Target: Ribonuclease P protein component, from Candidatus Yanofskybacteria (possibly one domain of it)
Target sequence: MIVALSGRNRLAARNDIDEVFKLGKAARGSFLLVKYVLKGAGAVKVAVMVPMSVAKSSVDRNRIKRTMLEAVRVQIGSMQEGCRIVLVAQKGILSEDRDAIAREIVFLIKKANLNNHE
Starting binder, a minibinder and the first parent sequence: DEEIIDLLEIAIASIEEDNENIAKGAVRYAIKKSPKESKKIIKIFKKENGGNYKKIKEIIAELLEEIDENDEDYKIVKDFLDELD

Folding the sequences together gives this model.
């Protein structure tokens, strides 16, 4: 049912990843961290991570990862071109429902000034 | 500090997800920003989970093989790896 992001929206290329870490900024919410850069043009590219320190069960990590991917997929169309982000789950996310996770992702995109509907 | 912790947590998560490029990028910039703090945090990983420590060392070694020897980061990463032993 739920699939991963399309290939054009996956953050996987070496240069894109290096830019995020070399030039990027960070924004932190209550249970999510985003490392991001807004550079150039092209498709929005996203990677989503759920550390074992946050969720020891692989079932829980996969559930959280899919929820995060679903939430960010909804936002891709309203994000600025050239966005490159790494989105990382933090402690406390296991007790949050789907809606809370989605709201935090929207909040972080706005906090990082990556959302532009105009 | 928080940035170094964040970078190393991203690296561990990336290794678990088989995302080598993200792991290498996160580790490279953690080491560059603060070798001392990165070593401290990686040694904490060793105490808590020896498997994560071993995986991080392997990623650093692979990263070093990919950095151009003329890149200023080469010596920084090489010295860091040598000091982990």
């Amino acid at each position: 049912m739920i699939v991963a992001l399309s290939g054009r929206n996956r953050l996987a290329a070496r240069n894109d990843i290096d830019e995020v870490f070399k030039l990027g900024k960070a924004a932190r919410g209550s249970f999510l961290l985003v490392k991001y850069v807004l550079k150039g043009a092209g498709a929005v590219k996203v990677a989503v991570m759920v550390p074992m320190s946050v969720a020891k069960s692989s079932v829980d990590r996969n559930r959280i990862k899919r929820t995060m991917l679903e939430a960010v997929r909804v936002q891709i169309g309203s994000m600025q071109e050239g966005c490159r982000i790494v989105l990382v789950a933090q402690k406390g996310i296991l007790s949050e429902d789907r809606d809370a996770i989605a709201r935090e992702i929207v909040f972080l995109i706005k906090k990082a000034n990556l959302n532009n509907h105009e | 500090d928080e940035e170094i912790i964040d970078l190393l947590e991203i690296a561990i998560a990336s290794i678990e997800e088989d995302n080598e490029n993200i792991a290498k990028g996160a580790v490279r910039y953690a080491i560059k920003k603060s070798p001392k703090e990165s070593k401290k945090i990686i040694k904490i990983f060793k105490k808590e989970n020896g498997g994560n420590y071993k995986k991080i060392k392997e990623i650093i070694a692979e990263l070093l093989e990919e950095i151009d020897e003329n890149d200023e980061d080469y010596k920084i990463v090489k010295d860091f790896l040598d000091e982990l032993d």

Every structure here is a computer model, and every verdict on binding is a prediction scored from such models; nothing has been measured.

### Candidate 1: A13F + G25M

Taken together, A13F + G25M appears to strongly disfavor binding, by prediction. Both changes put a large hydrophobic side chain where the parent sequence has almost none. A13, on the binder's helix 1, rests against target M49 and P51. G25, on helix 2, only grazes target D18 and F21. Neither F13 nor M25 settles into a pose the model can trust, so their new contacts are unknown. Crowding is a plausible reason, but the pair cannot show which change does the harm. The parent sequence stays as it was.

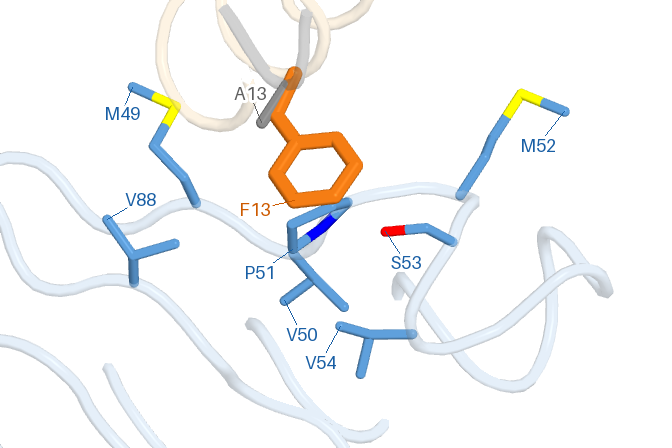
Close-up of A13F laid onto the earlier design's pose, with the old side chain in gray, the new one in orange and target residues including M49, P51 and V88 in blue. Dashes in these pictures mark polar contacts in a single prediction; the text goes by what most predictions agree on, which may be fewer bonds.

### Candidate 2: D6G

When introduced into this binder, D6G is predicted to impair binding to the target. D6 sits on helix 1, where its negative charge forms a salt bridge with target R28 and its side chain also packs against target L33. Glycine has no side chain to do either job, and G6 keeps no lasting contact with the target. The likely reason is the lost charge pairing, perhaps along with the lost packing. D6 is retained in the parent sequence.

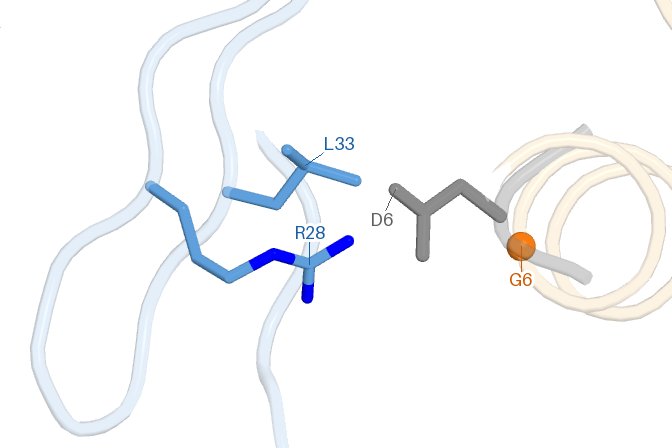
Close-up of D6G, with target residues R28 and L33.

### Candidate 3: G25S

The predicted outcome of G25S is a large gain in binding to the target. On helix 2, G25 has only a marginal touch on target D18 and F21. S25 makes a hydrogen bond to target D18 and packs against target I17 and F21. Nearby, binder Y29 now reaches target D18 as well, while A13 gives up its contact with target M49. A small polar side chain probably suits this spot because it can bond to the acidic D18 without needing much room. G25S is carried forward, and the parent sequence now has S25.

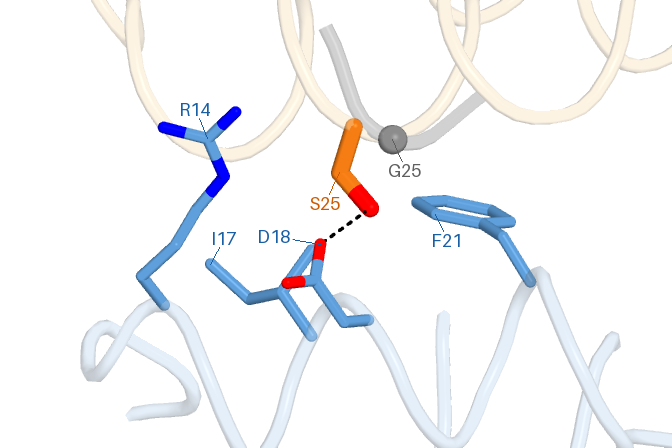
Close-up of G25S, with target residues R14, I17, D18 and F21.

### Candidate 4: E16L

With E16L in place, the binder is predicted to underperform the parent sequence. E16 lies on helix 1, where its side chain hydrogen-bonds to the backbone of target M52 and packs on the same residue. L16 keeps the packing but, being nonpolar, cannot make the hydrogen bond. S14, also on helix 1, loses its contact with target M49. The missing hydrogen bond is the likeliest cause: greasy contact with M52 does not seem to make up for it. E16 stays.

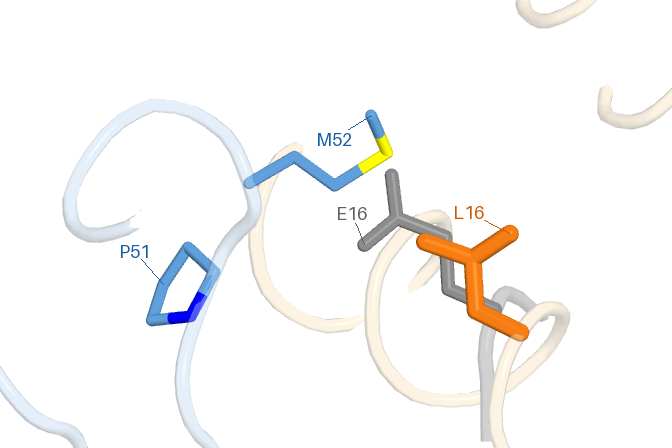
Close-up of E16L, with target residues P51 and M52.

### Candidate 5: E3Q + A13E

Against the parent sequence, the E3Q + A13E variant is predicted to lose heavily on affinity. Both positions are on helix 1. E3 holds a salt bridge with target K35, and glutamine, being neutral, cannot replace it. A13 packs on target P51, and glutamate brings both more bulk and a negative charge to that contact. The model places neither Q3 nor E13 reliably. Lost charge pairing at one site and a poor fit at the other are both reasonable suspects, and the pair does not separate them. Neither change is kept.

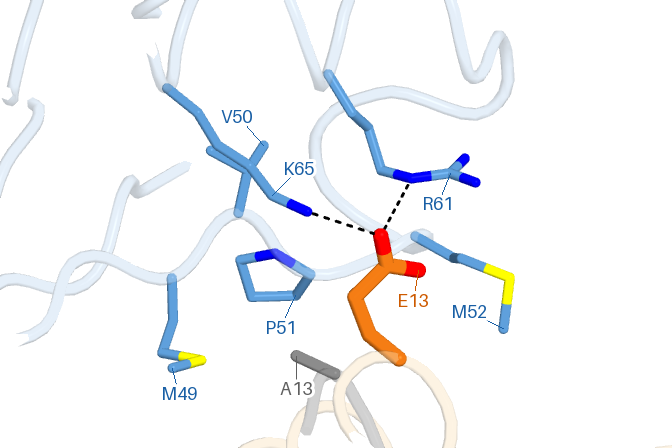
Close-up of A13E, with target residues including M49, P51, M52 and K65.

### Candidate 6: D18G

Taken on its own, D18G appears to be binding-neutral in the predictions. This is the binder's own D18, in the loop after helix 1, not the target's D18 that S25 bonds to. The binder residue has no lasting contact with the target before the change, and glycine has none after it. With no interaction to lose, little difference would be expected. The parent sequence keeps its aspartate.

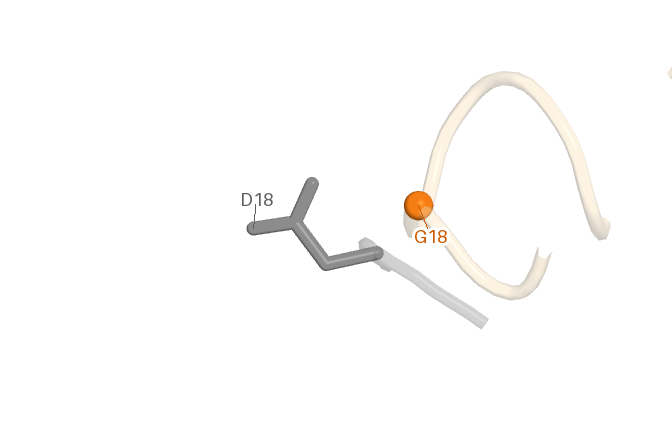
Close-up of D18G, with no target residue close enough to be drawn.

### Candidate 7: E9T

When introduced into this binder, E9T is predicted to improve binding to the target. E9, on helix 1, forms a hydrogen bond with target S53. T9 loses that bond and merely brushes target P51. Elsewhere, binder A13 regains its packing on target M49. These contacts do not account for the gain: a visible hydrogen bond disappears, and one recovered contact is thin evidence for a cause. The result is best taken as a preference without a known reason. E9T is carried forward, so the parent sequence now has T9 and S25.

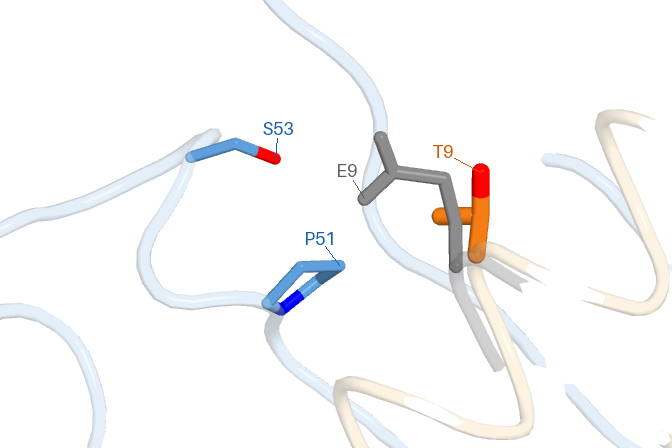
Close-up of E9T, with target residues P51 and S53.

### Candidate 8: E16D

The predicted outcome of E16D is a loss of binding to the target. Aspartate keeps the negative charge of E16 but has a shorter side chain. D16 still packs on target M52, yet the hydrogen bond to that residue's backbone is gone. As with E16L, packing survives and the hydrogen bond does not, which suggests that reach matters here as well as polarity. The parent sequence keeps E16.

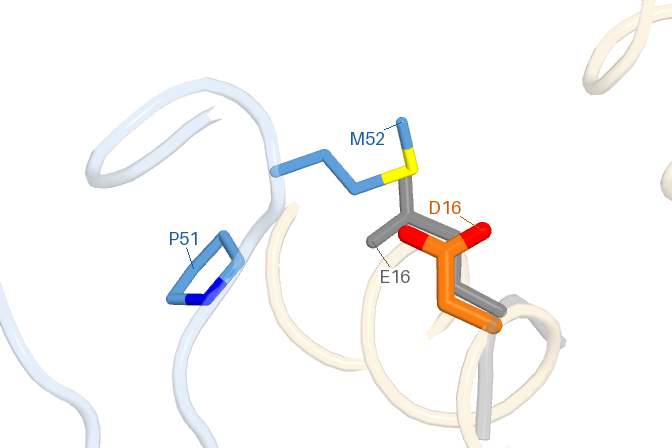
Close-up of E16D, with target residues P51 and M52.

### Candidate 9: S14A + E17N

With S14A + E17N in place, the binder is predicted to match the parent sequence. Both residues are on helix 1. S14 packs on target M49, and the smaller A14 does the same. E17 has a salt bridge with target K65, while the neutral N17 has only faint contact with target V50 and K65. Farther away, binder K33 gains packing on target K22 and a hydrogen bond to its backbone. Those gains may offset the lost salt bridge, but with two changes made at once this remains a guess. Neither is carried forward.

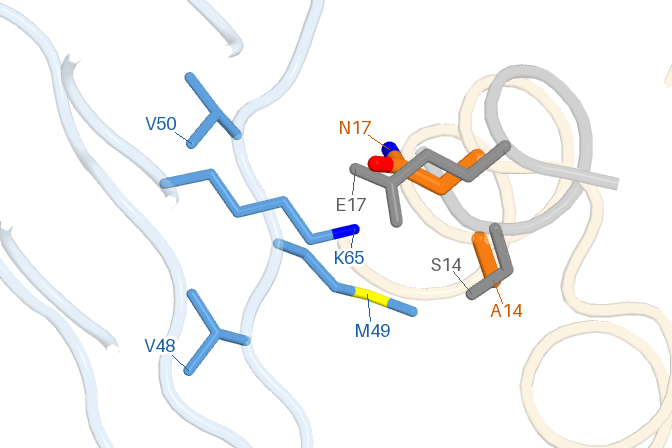
Close-up of S14A + E17N, with target residues V48, M49, V50 and K65.

### Candidate 10: S25T + A26Q

Against the parent sequence, the S25T + A26Q variant is predicted to lose heavily on affinity. The two neighbors sit on helix 2. S25 hydrogen-bonds to target D18 and packs on target F21, which A26 also touches. Threonine keeps the hydroxyl group but adds a methyl, and glutamine is both longer and more polar than alanine. The model gives no dependable position for either new side chain. Added size in a tight area may be the problem, though the result cannot be assigned to one residue. S25 and A26 both stay.

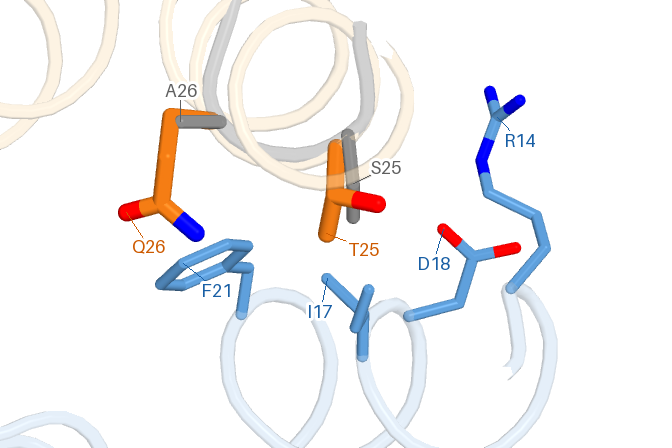
Close-up of S25T + A26Q laid onto the earlier design's pose, with target residues R14, I17, D18 and F21.

### Candidate 11: E3T + A13Y

Taken together, E3T + A13Y appears to strongly disfavor binding, by prediction. On helix 1, T3 swaps the salt bridge between E3 and target K35 for a glancing touch. Y13 still packs on target M49 and P51, just as A13 does, despite being much larger. Binder S25 gains packing on target I17, but E16 loses its hydrogen bond to the backbone of target M52. The bulk of tyrosine may disturb that neighboring bond, and the lost charge at position 3 may add to the damage; their shares are unknown. The parent sequence is unchanged.

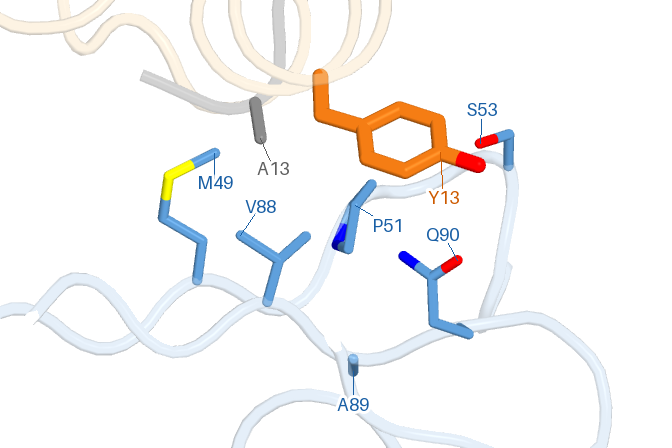
Close-up of A13Y, with target residues including M49, P51, S53 and V88.

### Candidate 12: A13M

When introduced into this binder, A13M is predicted to impair binding to the target severely. Here position 13 changes alone. The small A13 packs on target M49 and P51; methionine is also hydrophobic but much longer, and the model finds no reliable place for it. Since the character of the side chain is similar, excess size is the likeliest fault. A13 remains.

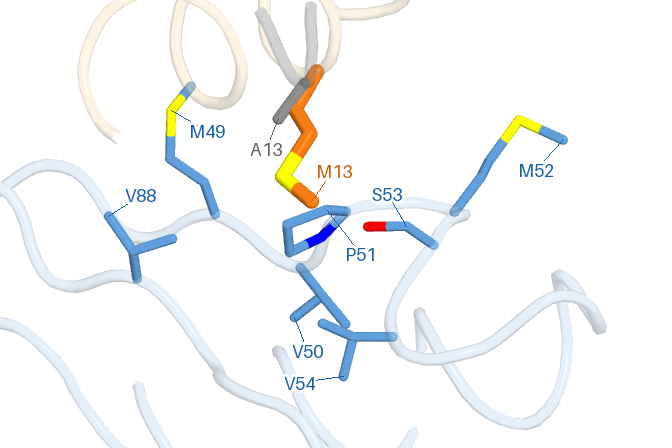
Close-up of A13M laid onto the earlier design's pose, with target residues including M49, P51, M52 and V88.

### Candidate 13: E2R + S25H

The predicted outcome of E2R + S25H is a loss of binding to the target. On helix 1, E2 forms a salt bridge with target R28; R2 still packs there but sets two positive charges side by side. On helix 2, H25 packs on target I17, D18 and F21 but lacks the hydrogen bond that S25 makes to D18. Binder Y29 picks up a bond to D18, and binder R28 moves out of its unfavorable closeness to target R14. Charge repulsion at position 2 is a sound suspect, but the two changes are not separated. Neither is kept.

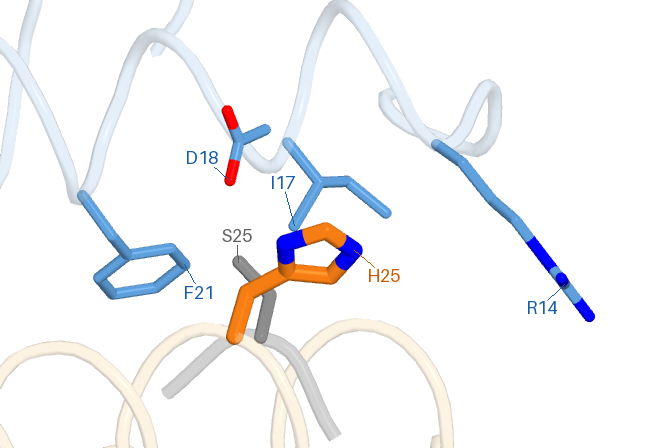
Close-up of S25H, with target residues R14, I17, D18 and F21.

### Candidate 14: I10M

With I10M in place, the binder is predicted to underperform the parent sequence. I10, on helix 1, packs on target F21, V86 and V88. M10 keeps F21 and V88, loses V86 and gains L33. One hydrophobic contact is traded for another, so the contacts alone hardly explain the loss. Methionine's more flexible chain may fit less well than isoleucine's branched one, but that is only an inference. I10 stays.

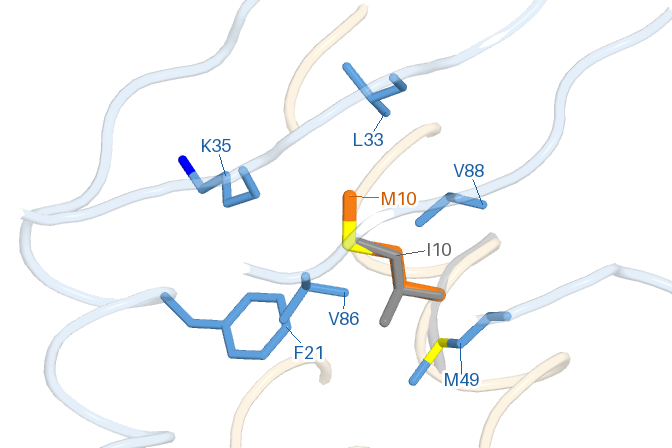
Close-up of I10M, with target residues including F21, L33, V86 and V88.

### Candidate 15: N21E + K24I

Against the parent sequence, the N21E + K24I variant is predicted to win on affinity. Both positions are on helix 2, near target R14. N21 packs on R14 and hydrogen-bonds to the backbone of target A12; E21 gives up that bond and forms a salt bridge with R14. K24, positively charged like R14, scarcely meets it, whereas I24 packs on it. Binder K33 also gains packing on target K22 and a hydrogen bond to its backbone. A better charge match around R14 is a reasonable explanation, with credit shared by the pair. Both changes are carried forward, joining T9 and S25 in the parent sequence.

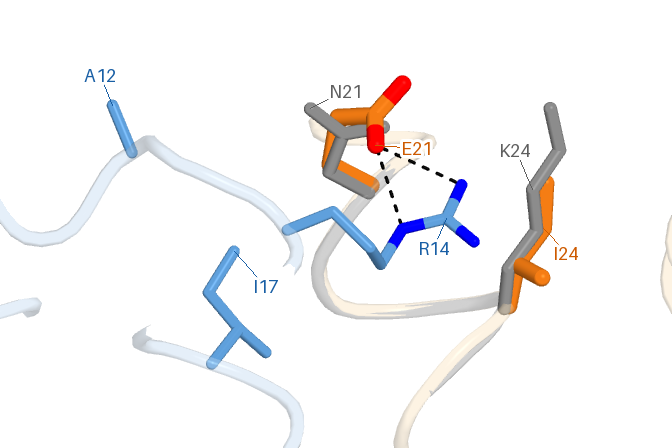
Close-up of N21E + K24I, with target residues A12, R14 and I17.

### Candidate 16: Y29K

Taken on its own, Y29K appears to strongly disfavor binding, by prediction. Y29, on helix 2, packs on target D18, F21 and K22; K29 keeps only F21. The effects spread: I24 loses its packing on target R14, and K33 loses both its contacts with target K22, while E21 gains packing on R14. Lysine lacks the broad aromatic face of tyrosine, which probably explains much of the lost packing. Y29 stays.

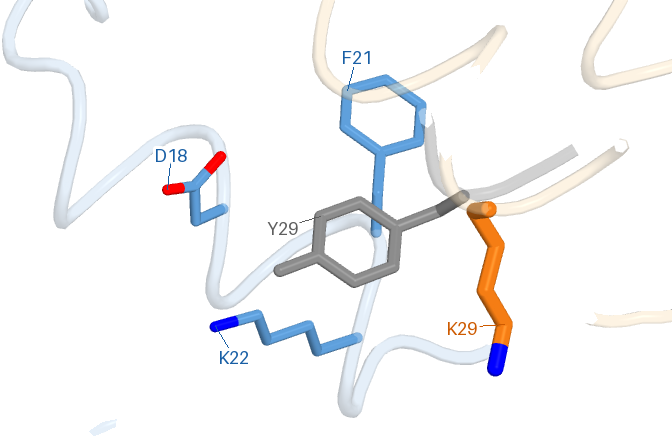
Close-up of Y29K, with target residues D18, F21 and K22.

### The overall best

The best design combines E9T, N21E, K24I and G25S, and is predicted to bind far better than the starting binder.

Final sequence: DEEIIDLLTIAIASIEEDNEEIAISAVRYAIKKSPKESKKIIKIFKKENGGNYKKIKEIIAELLEEIDENDEDYKIVKDFLDELD

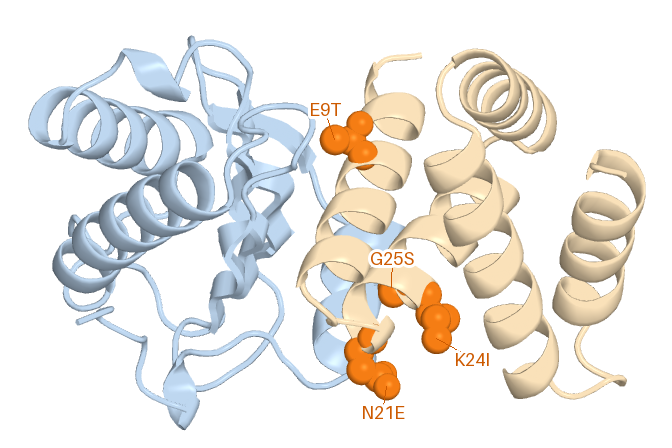
The whole final complex, with the target in pale blue, the binder in pale orange and the side chains that differ from the start as orange spheres.

### What this target wants from a binder

The predictions favor a two-helix face that is greasy at its center and acidic around the edges. On helix 1, L7 and I10 cover target F21, with I10 also reaching V88; at position 10, isoleucine is preferred to methionine. Position 13 should stay as small as alanine. Methionine alone is predicted to be very harmful there, and the phenylalanine, glutamate and tyrosine variants, each tested with a second change, agree.

The target offers several positive charges, and acidic side chains suit them: D6 and E2 for R28, E3 for K35, E17 for K65, and E21 and E66 for R14. Only D6 has support from a change made alone. The evidence for E2, E3 and E21 comes from paired changes, and losing E17 alongside S14A made no clear difference. E16 has a different role, bonding to the backbone of M52, and neither leucine nor the shorter aspartate replaces it.

On helix 2, position 25 favors serine, small and able to bond to target D18. Glycine is predicted to be much weaker, and the larger residues tried there all came in losing pairs. Position 29 calls for an aromatic tyrosine over D18, F21 and K22, and position 24 seems better hydrophobic than positive beside R14. Threonine at position 9 is favored for reasons the contacts do not reveal.

What to avoid, then, is bulk at position 13, probably bulk at position 25, positive charge facing R28 or R14, and the loss of the side chains at positions 6, 16 and 29.